A nanobody against replication protein A 14 kDa subunit B

The target is replication protein A 14 kDa subunit B from flowering plants (Mesangiospermae).

Target sequence: MDTSSPAAFVNGALLRRYIGQKVRAVIQVIRSDVGSVIGKSTDDQQIVVKGSPQPPLTTYLEVIGIAETDNTIRAEVWTNFGDSFDVQNYNELCKLANGEFRHLFI

Starting nanobody, numbered sequentially along the chain: QVQLQESGGGLVQPGGSLRLSCAASGSVPKSNIRGWYRQAPGKQREPVAISAGEHYQYYAEPVKGRFTISRDNAQNKVYLQMNSLKPEDTAVYYCWLKQVEIDEESWGQGTQVTVSS

This is the structural model for those sequences.
Amino acid sequence: MDTSSPAAFVNGALLRRYIGQKVRAVIQVIRSDVGSVIGKSTDDQQIVVKGSPQPPLTTYLEVIGIAETDNTIRAEVWTNFGDSFDVQNYNELCKLANGEFRHLFI
Amino acid sequence: QVQLQESGGGLVQPGGSLRLSCAASGSVPKSNIRGWYRQAPGKQREPVAISAGEHYQYYAEPVKGRFTISRDNAQNKVYLQMNSLKPEDTAVYYCWLKQVEIDEESWGQGTQVTVSS
């Protein structure tokens, strides 16, 4: 865990604030194609993640990468989070990381 | 309704360690965020560490690498392991729980940590 290049915590609603920047998101996999993964953010928005993760994938993935558009991330790191994940808890974490607790995440 | 009780505070020499514990009782929801705040004399209460489930733990910059937050969900407890303590860490430490579904917070009464020769 390296603090020299922190990734902003985002869900679908927050992604557009960080275009061109390093972001962290949790994606529920819908479909895995060659060169991309189509998924659903924790707030139910479709996100395209560009990259080729190493199979097998679990249902939930954490992706760290560069936000390219308001619905596209170019992945640098993929992490399997398993087949269950508390999406409501993650959305609250995003609110904290972008608000009251922002200084803990910078 | 959730009630929080801290324990483990005390007096310790610089460089020493303490482990704070926070027991939650009552109707503890499954989806919750846990954390620790502290308040030094004459200062505002500030966040120290938070735990948002199994995968995410975050720390204020002054304590990174020295403090570790952890959970025991079976016992409804959260811990703060504090290593390499400094006089600047002297404060009342408060346990905190956020109930995500109903957007409510619970606070403990606090435990004093004093780092002094």

All structures and outcomes here are computed by a model, and none has been verified by measurement.

The first variant changes the binder's CDR2, A to T at position 52 and Y to K at position 56, and it ranks worse than the start. In the starting design, A52 touches target L93, while Y56 nestles among target F9, F81, F85, Y90 and L93 and hydrogen-bonds to E62. The model cannot place the variant reliably, so loss of the aromatic ring is only a plausible cause. The start remains the parent sequence, the best design so far, on which edits are made.

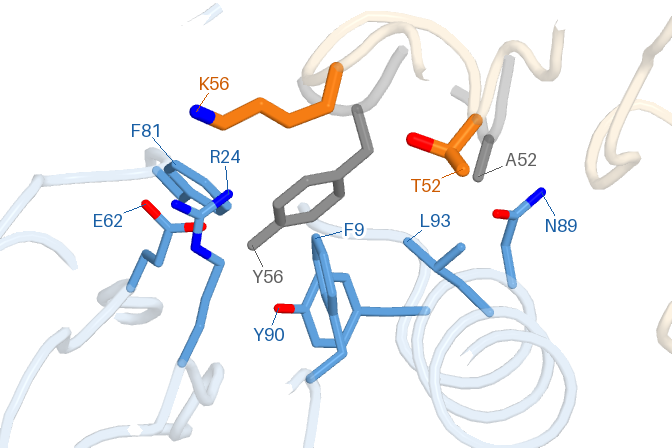
Binder edits Y56K and A52T near target F9, E62, F81 and L93, with old side chains gray, new ones orange and target residues blue. Each close-up shows one of several predicted models, with close polar atoms joined by dashes; the description keeps to bonds found in a majority of the models.

In CDR3, V to S at position 100 and E to R at position 105 together increase predicted affinity. Binder V100 lay against target Q88 and E92, whereas serine hydrogen-bonds to the Q88 backbone. Binder E105 sat near the like charge of target E100, whereas arginine forms a salt bridge with it and touches F101. Binder D103 also no longer sits close to target E92. Better charge matching probably helps, though neither edit is tested alone. Both enter the parent sequence.

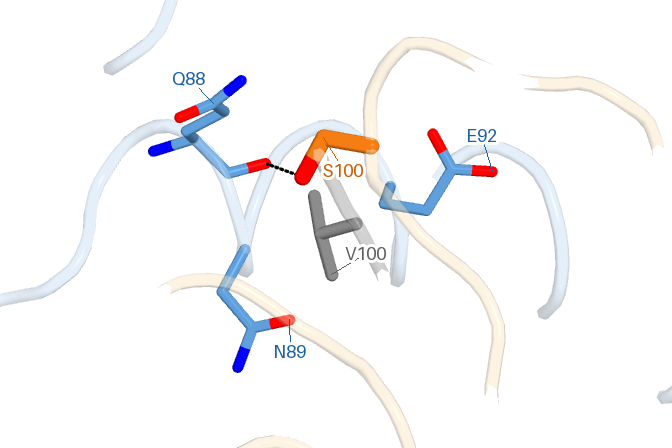
Binder edit V100S beside target Q88, N89 and E92.

With I to W at position 50 and H to M at position 55, both in CDR2, the design ranks worse. Binder I50 fits against target F101, L104 and F105; the bulkier tryptophan keeps F105 and reaches L93 but gives up the others. Binder M55 retains target F81 but loses the histidine's contact with F85. Either loss could matter, and both edits are dropped.

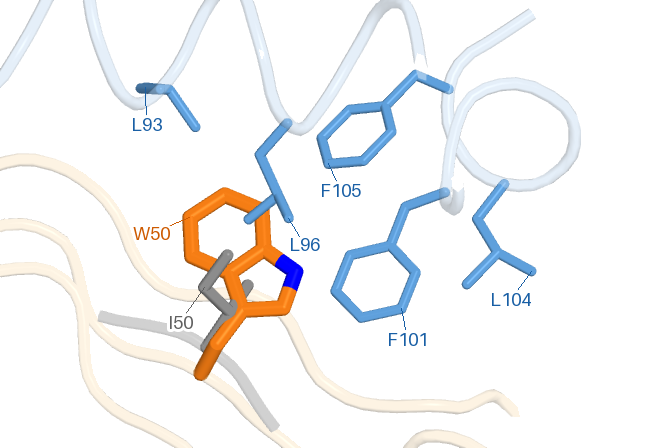
Binder edit I50W among target L93, F101, L104 and F105.

Predicted affinity decreases sharply for Y to D at position 56 combined with R to Y at position 105. The short, charged D56 makes no lasting contact in the largely hydrophobic pocket that tyrosine filled, and binder H55 loses target F81 and F85. Binder Y105 still touches target F101 but cannot form the salt bridge to E100. The parent sequence stands.

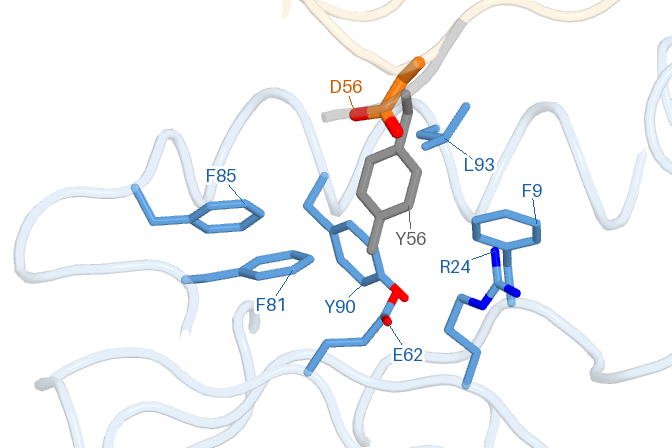
Binder edit Y56D with target F9, E62, F81, Y90 and L93.

The next variant, I to R at position 33 in CDR1 and Y to W at position 56, ranks far worse and is discarded. Binder I33 rests on target E92, L93 and L96, a partly nonpolar helix surface that may suit arginine poorly. Tryptophan may be too large for the tyrosine's pocket. No reliable binding geometry emerges, so both explanations are tentative.

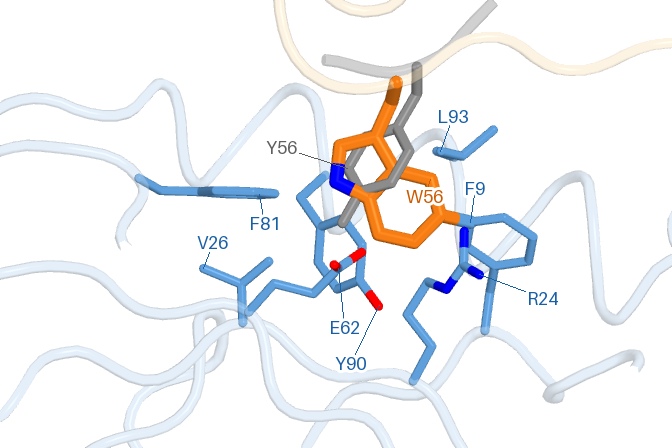
Binder edit Y56W with target F9, R24, V26, E62 and F81.

Y to F at position 58 in CDR2 leaves the ranking essentially unchanged. Phenylalanine keeps the tyrosine's contacts with target F9 and F105 and adds L93, suggesting that the hydroxyl contributes little. The parent sequence keeps Y58.

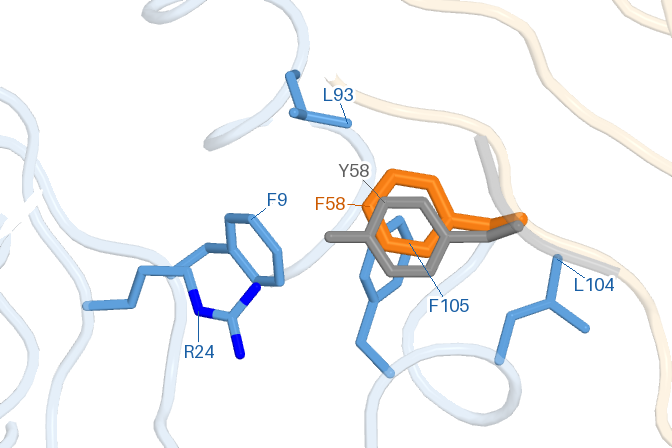
Binder edit Y58F near target F9, L93 and F105.

Y to G at position 58 increases predicted affinity. Glycine gives up the ring's packing against target F9 and F105 and only grazes L104 and F105, but hydrogen bonds appear elsewhere. The binder's Y59 backbone pairs with the target's L104 backbone, binder K64 reaches the I106 backbone, and the binder's G53 backbone bonds to target N89. Removing the ring plausibly lets this stretch settle closer to the target. G58 is carried forward.

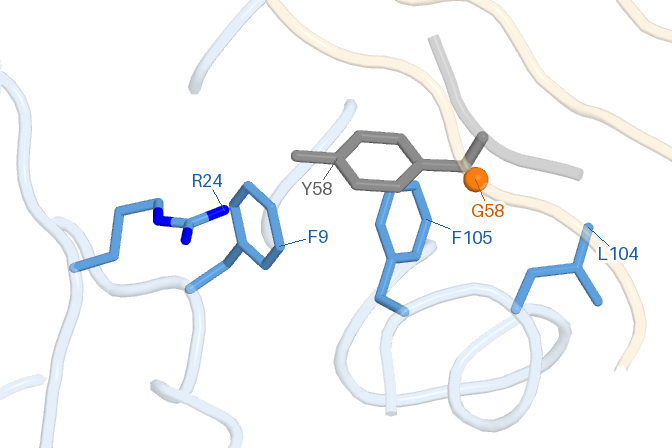
Binder edit Y58G near target F9, L104 and F105.

A variant with H to Y at position 55 and Y to R at position 59, also in CDR2, ranks far worse. Binder Y55 keeps the histidine's contacts with target F81 and F85 and adds a hydrogen bond to the F81 backbone. However, R59 loses the backbone pairing with target L104, and binder N32 and G53 lose their bonds to target N89. These losses seem to outweigh the gain, and neither edit is kept.

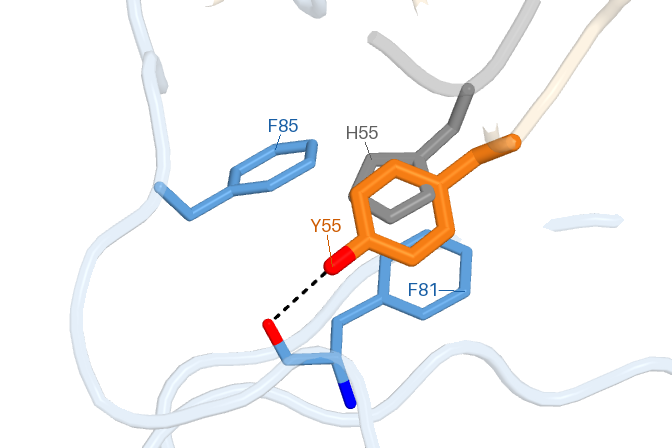
Binder edit H55Y beside target F81 and F85.

Predicted affinity holds about level with Y to M at position 59 and S to E at position 100. Methionine preserves the backbone bond to target L104, so that bond does not require tyrosine. The binder's new glutamate only brushes target Q88, against which serine rested, and small contact gains and losses elsewhere may cancel. The parent sequence is unchanged.

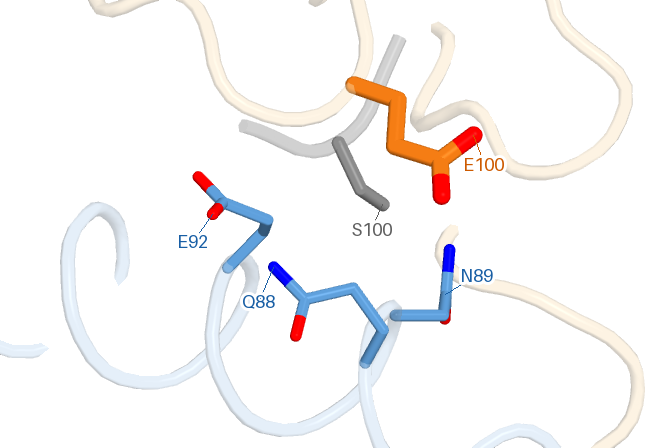
Binder edit S100E near target Q88, N89 and E92.

Combining A to L at position 52 with G to D at position 58 causes a large decrease in predicted affinity. Leucine extends the alanine's contact with target L93 to N89 and Y90, and aspartate presses a charge against target F105. The backbone bonds from binder G53 to target N89 and from Y59 to L104 both disappear. Added bulk at either position may hold CDR2 away, and the variant is set aside.

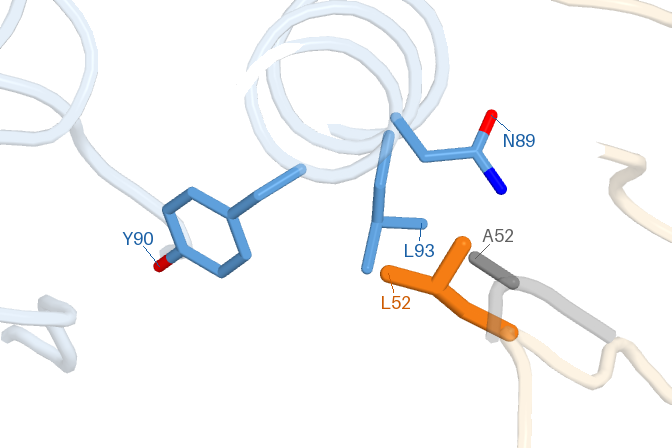
Binder edit A52L against target N89, Y90 and L93.

On its own, G to H at position 53 in CDR2 ranks worse. Histidine touches target F85, D86 and N89 and hydrogen-bonds to the D86 backbone, but the glycine's backbone bond to N89 is lost, as is the contact of binder H55 with F85. The new side chain appears to displace more useful interactions, so G53 stays.

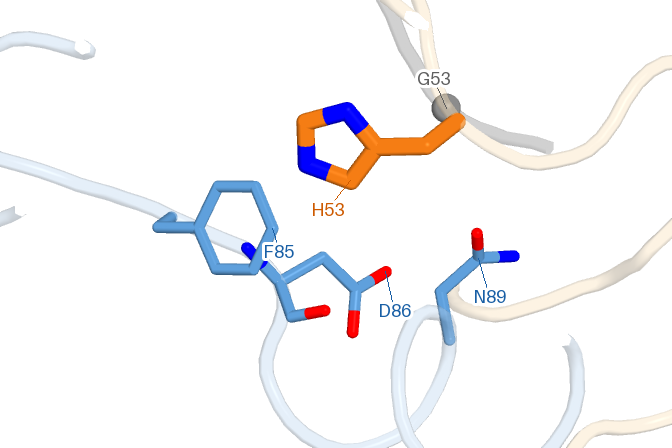
Binder edit G53H beside target F85, D86 and N89.

I to F at position 33, together with E to I at position 54 in CDR2, ranks better. Phenylalanine covers target E92, L93 and L96 as isoleucine did and extends to N89, while binder S100 gains a hydrogen bond to N89. Position 54 has no persistent target contact before or after. The broader ring is the likelier contributor, although an indirect effect of I54 cannot be excluded. Both edits join the parent sequence.

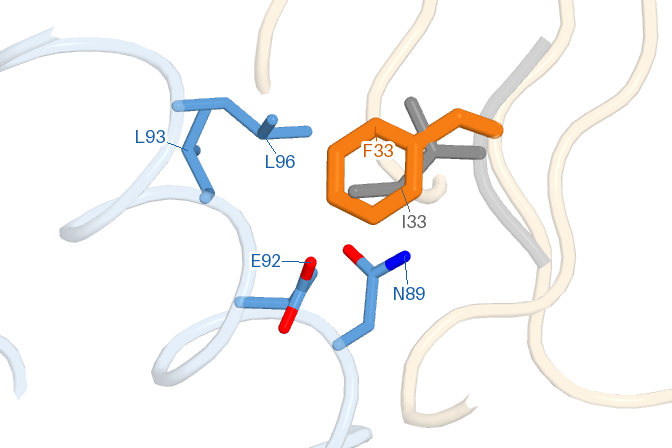
Binder edit I33F against target N89, E92, L93 and L96.

Predicted affinity decreases steeply with F to K at position 33 and R to L at position 105. Lysine lies along the same helix as the ring did and hydrogen-bonds to target N89, but binder N32 and G53 lose their own bonds to that residue. Leucine forfeits the salt bridge to target E100, and the bridge from binder K98 to target E92 also goes. These losses probably add up, and neither edit is retained.

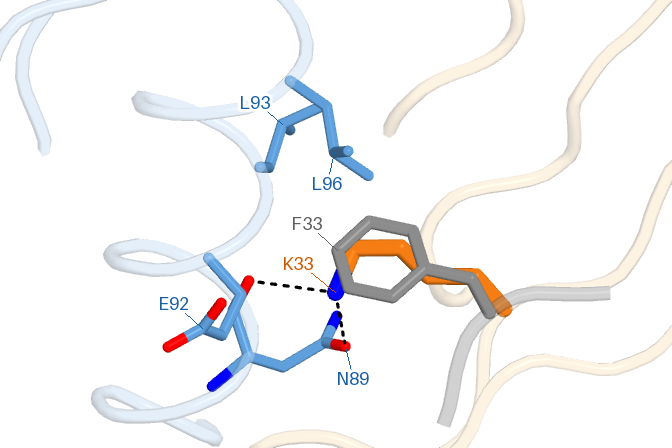
Binder edit F33K with target N89, E92, L93 and L96.

The single edit Y to T at position 56 ranks far worse. Threonine still touches target F9 and L93 but falls short of R24, F81 and Y90 and loses the hydrogen bond to E62. Nearby binder contacts with target F85 and N89 also lapse. This isolates the tyrosine's importance, probably as a ring that fills the pocket and carries a hydroxyl to E62. Y56 stays.

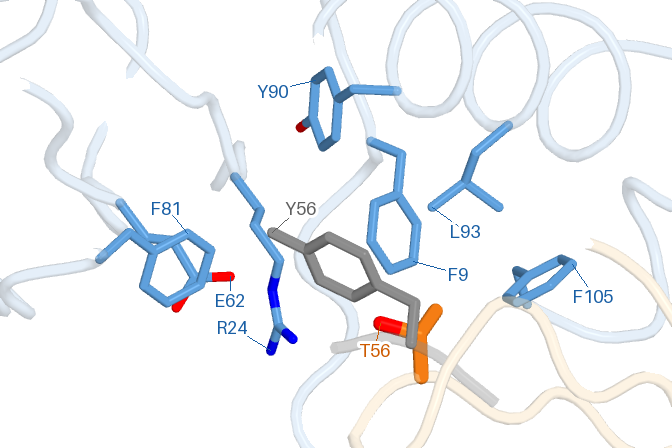
Binder edit Y56T with target F9, R24, E62, F81, Y90 and L93.

F to G at position 33 decreases predicted affinity by a wide margin. Glycine makes a backbone hydrogen bond to target N89 but gives up the ring's cover of E92, L93 and L96, and binder N32 and S100 lose their bonds to N89. This helix face seems to need a substantial nonpolar partner, and F33 remains.

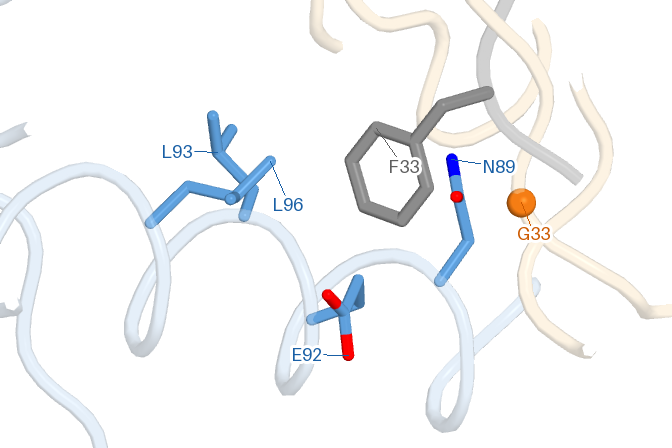
Binder edit F33G near target N89, E92, L93 and L96.

With G to R at position 58 and Y to F at position 59, the variant ranks far worse. Arginine makes more contact than glycine, meeting target F9, L104 and F105, but brings its positive charge close to target R24. Binder F59 loses the backbone bond and merely skims target L104. Repulsion and crowding are plausible causes, though the edits are not separated. Neither is kept.

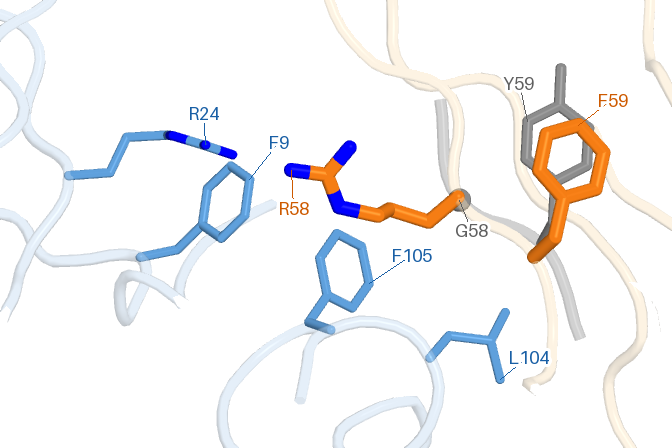
Binder edits G58R and Y59F near target F9, R24, L104 and F105.

The best design overall carries I to F at position 33, E to I at 54, Y to G at 58, V to S at 100 and E to R at 105. It ranks far better than the start, and its interface is predicted with confidence.

Final sequence: QVQLQESGGGLVQPGGSLRLSCAASGSVPKSNFRGWYRQAPGKQREPVAISAGIHYQGYAEPVKGRFTISRDNAQNKVYLQMNSLKPEDTAVYYCWLKQSEIDERSWGQGTQVTVSS

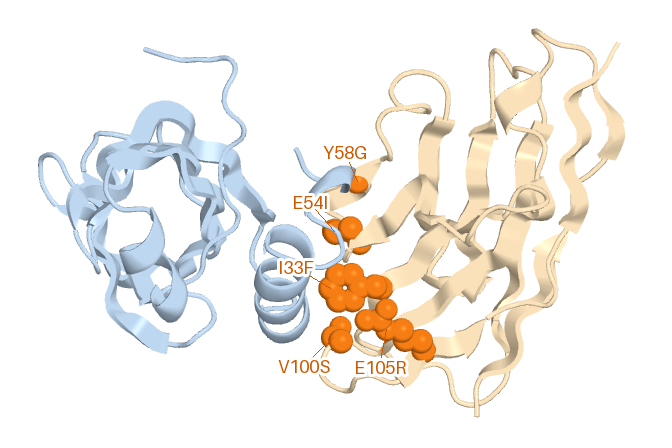
The final complex, with the target pale blue, the binder pale orange and side chains that differ from the start as orange spheres.

For this target, the predictions favor tyrosine at binder position 56, filling the pocket of target F9, F81, Y90 and L93 and bonding to E62. They favor a sizeable hydrophobic side chain such as phenylalanine at 33, over target L93 and L96. Binder Y37, P47, I50 and W96 cover the hydrophobic patch around target F101, and H55 meets F81 and F85. Positive side chains at binder 98 and 105 complement target E92 and E100. Glycine is favored at 53 and 58, apparently leaving room for backbone bonds to target N89 and L104, while position 100 accepts serine or glutamate.

The predictions argue against replacing Y56, shrinking F33 or enlarging G53. Less firmly, because these edits came in pairs, they disfavor charge at binder 33 or 58, added bulk at 50 or 52, and loss of the positive charge at 105. Extra side-chain contacts tend not to pay when they cost the backbone hydrogen bonds.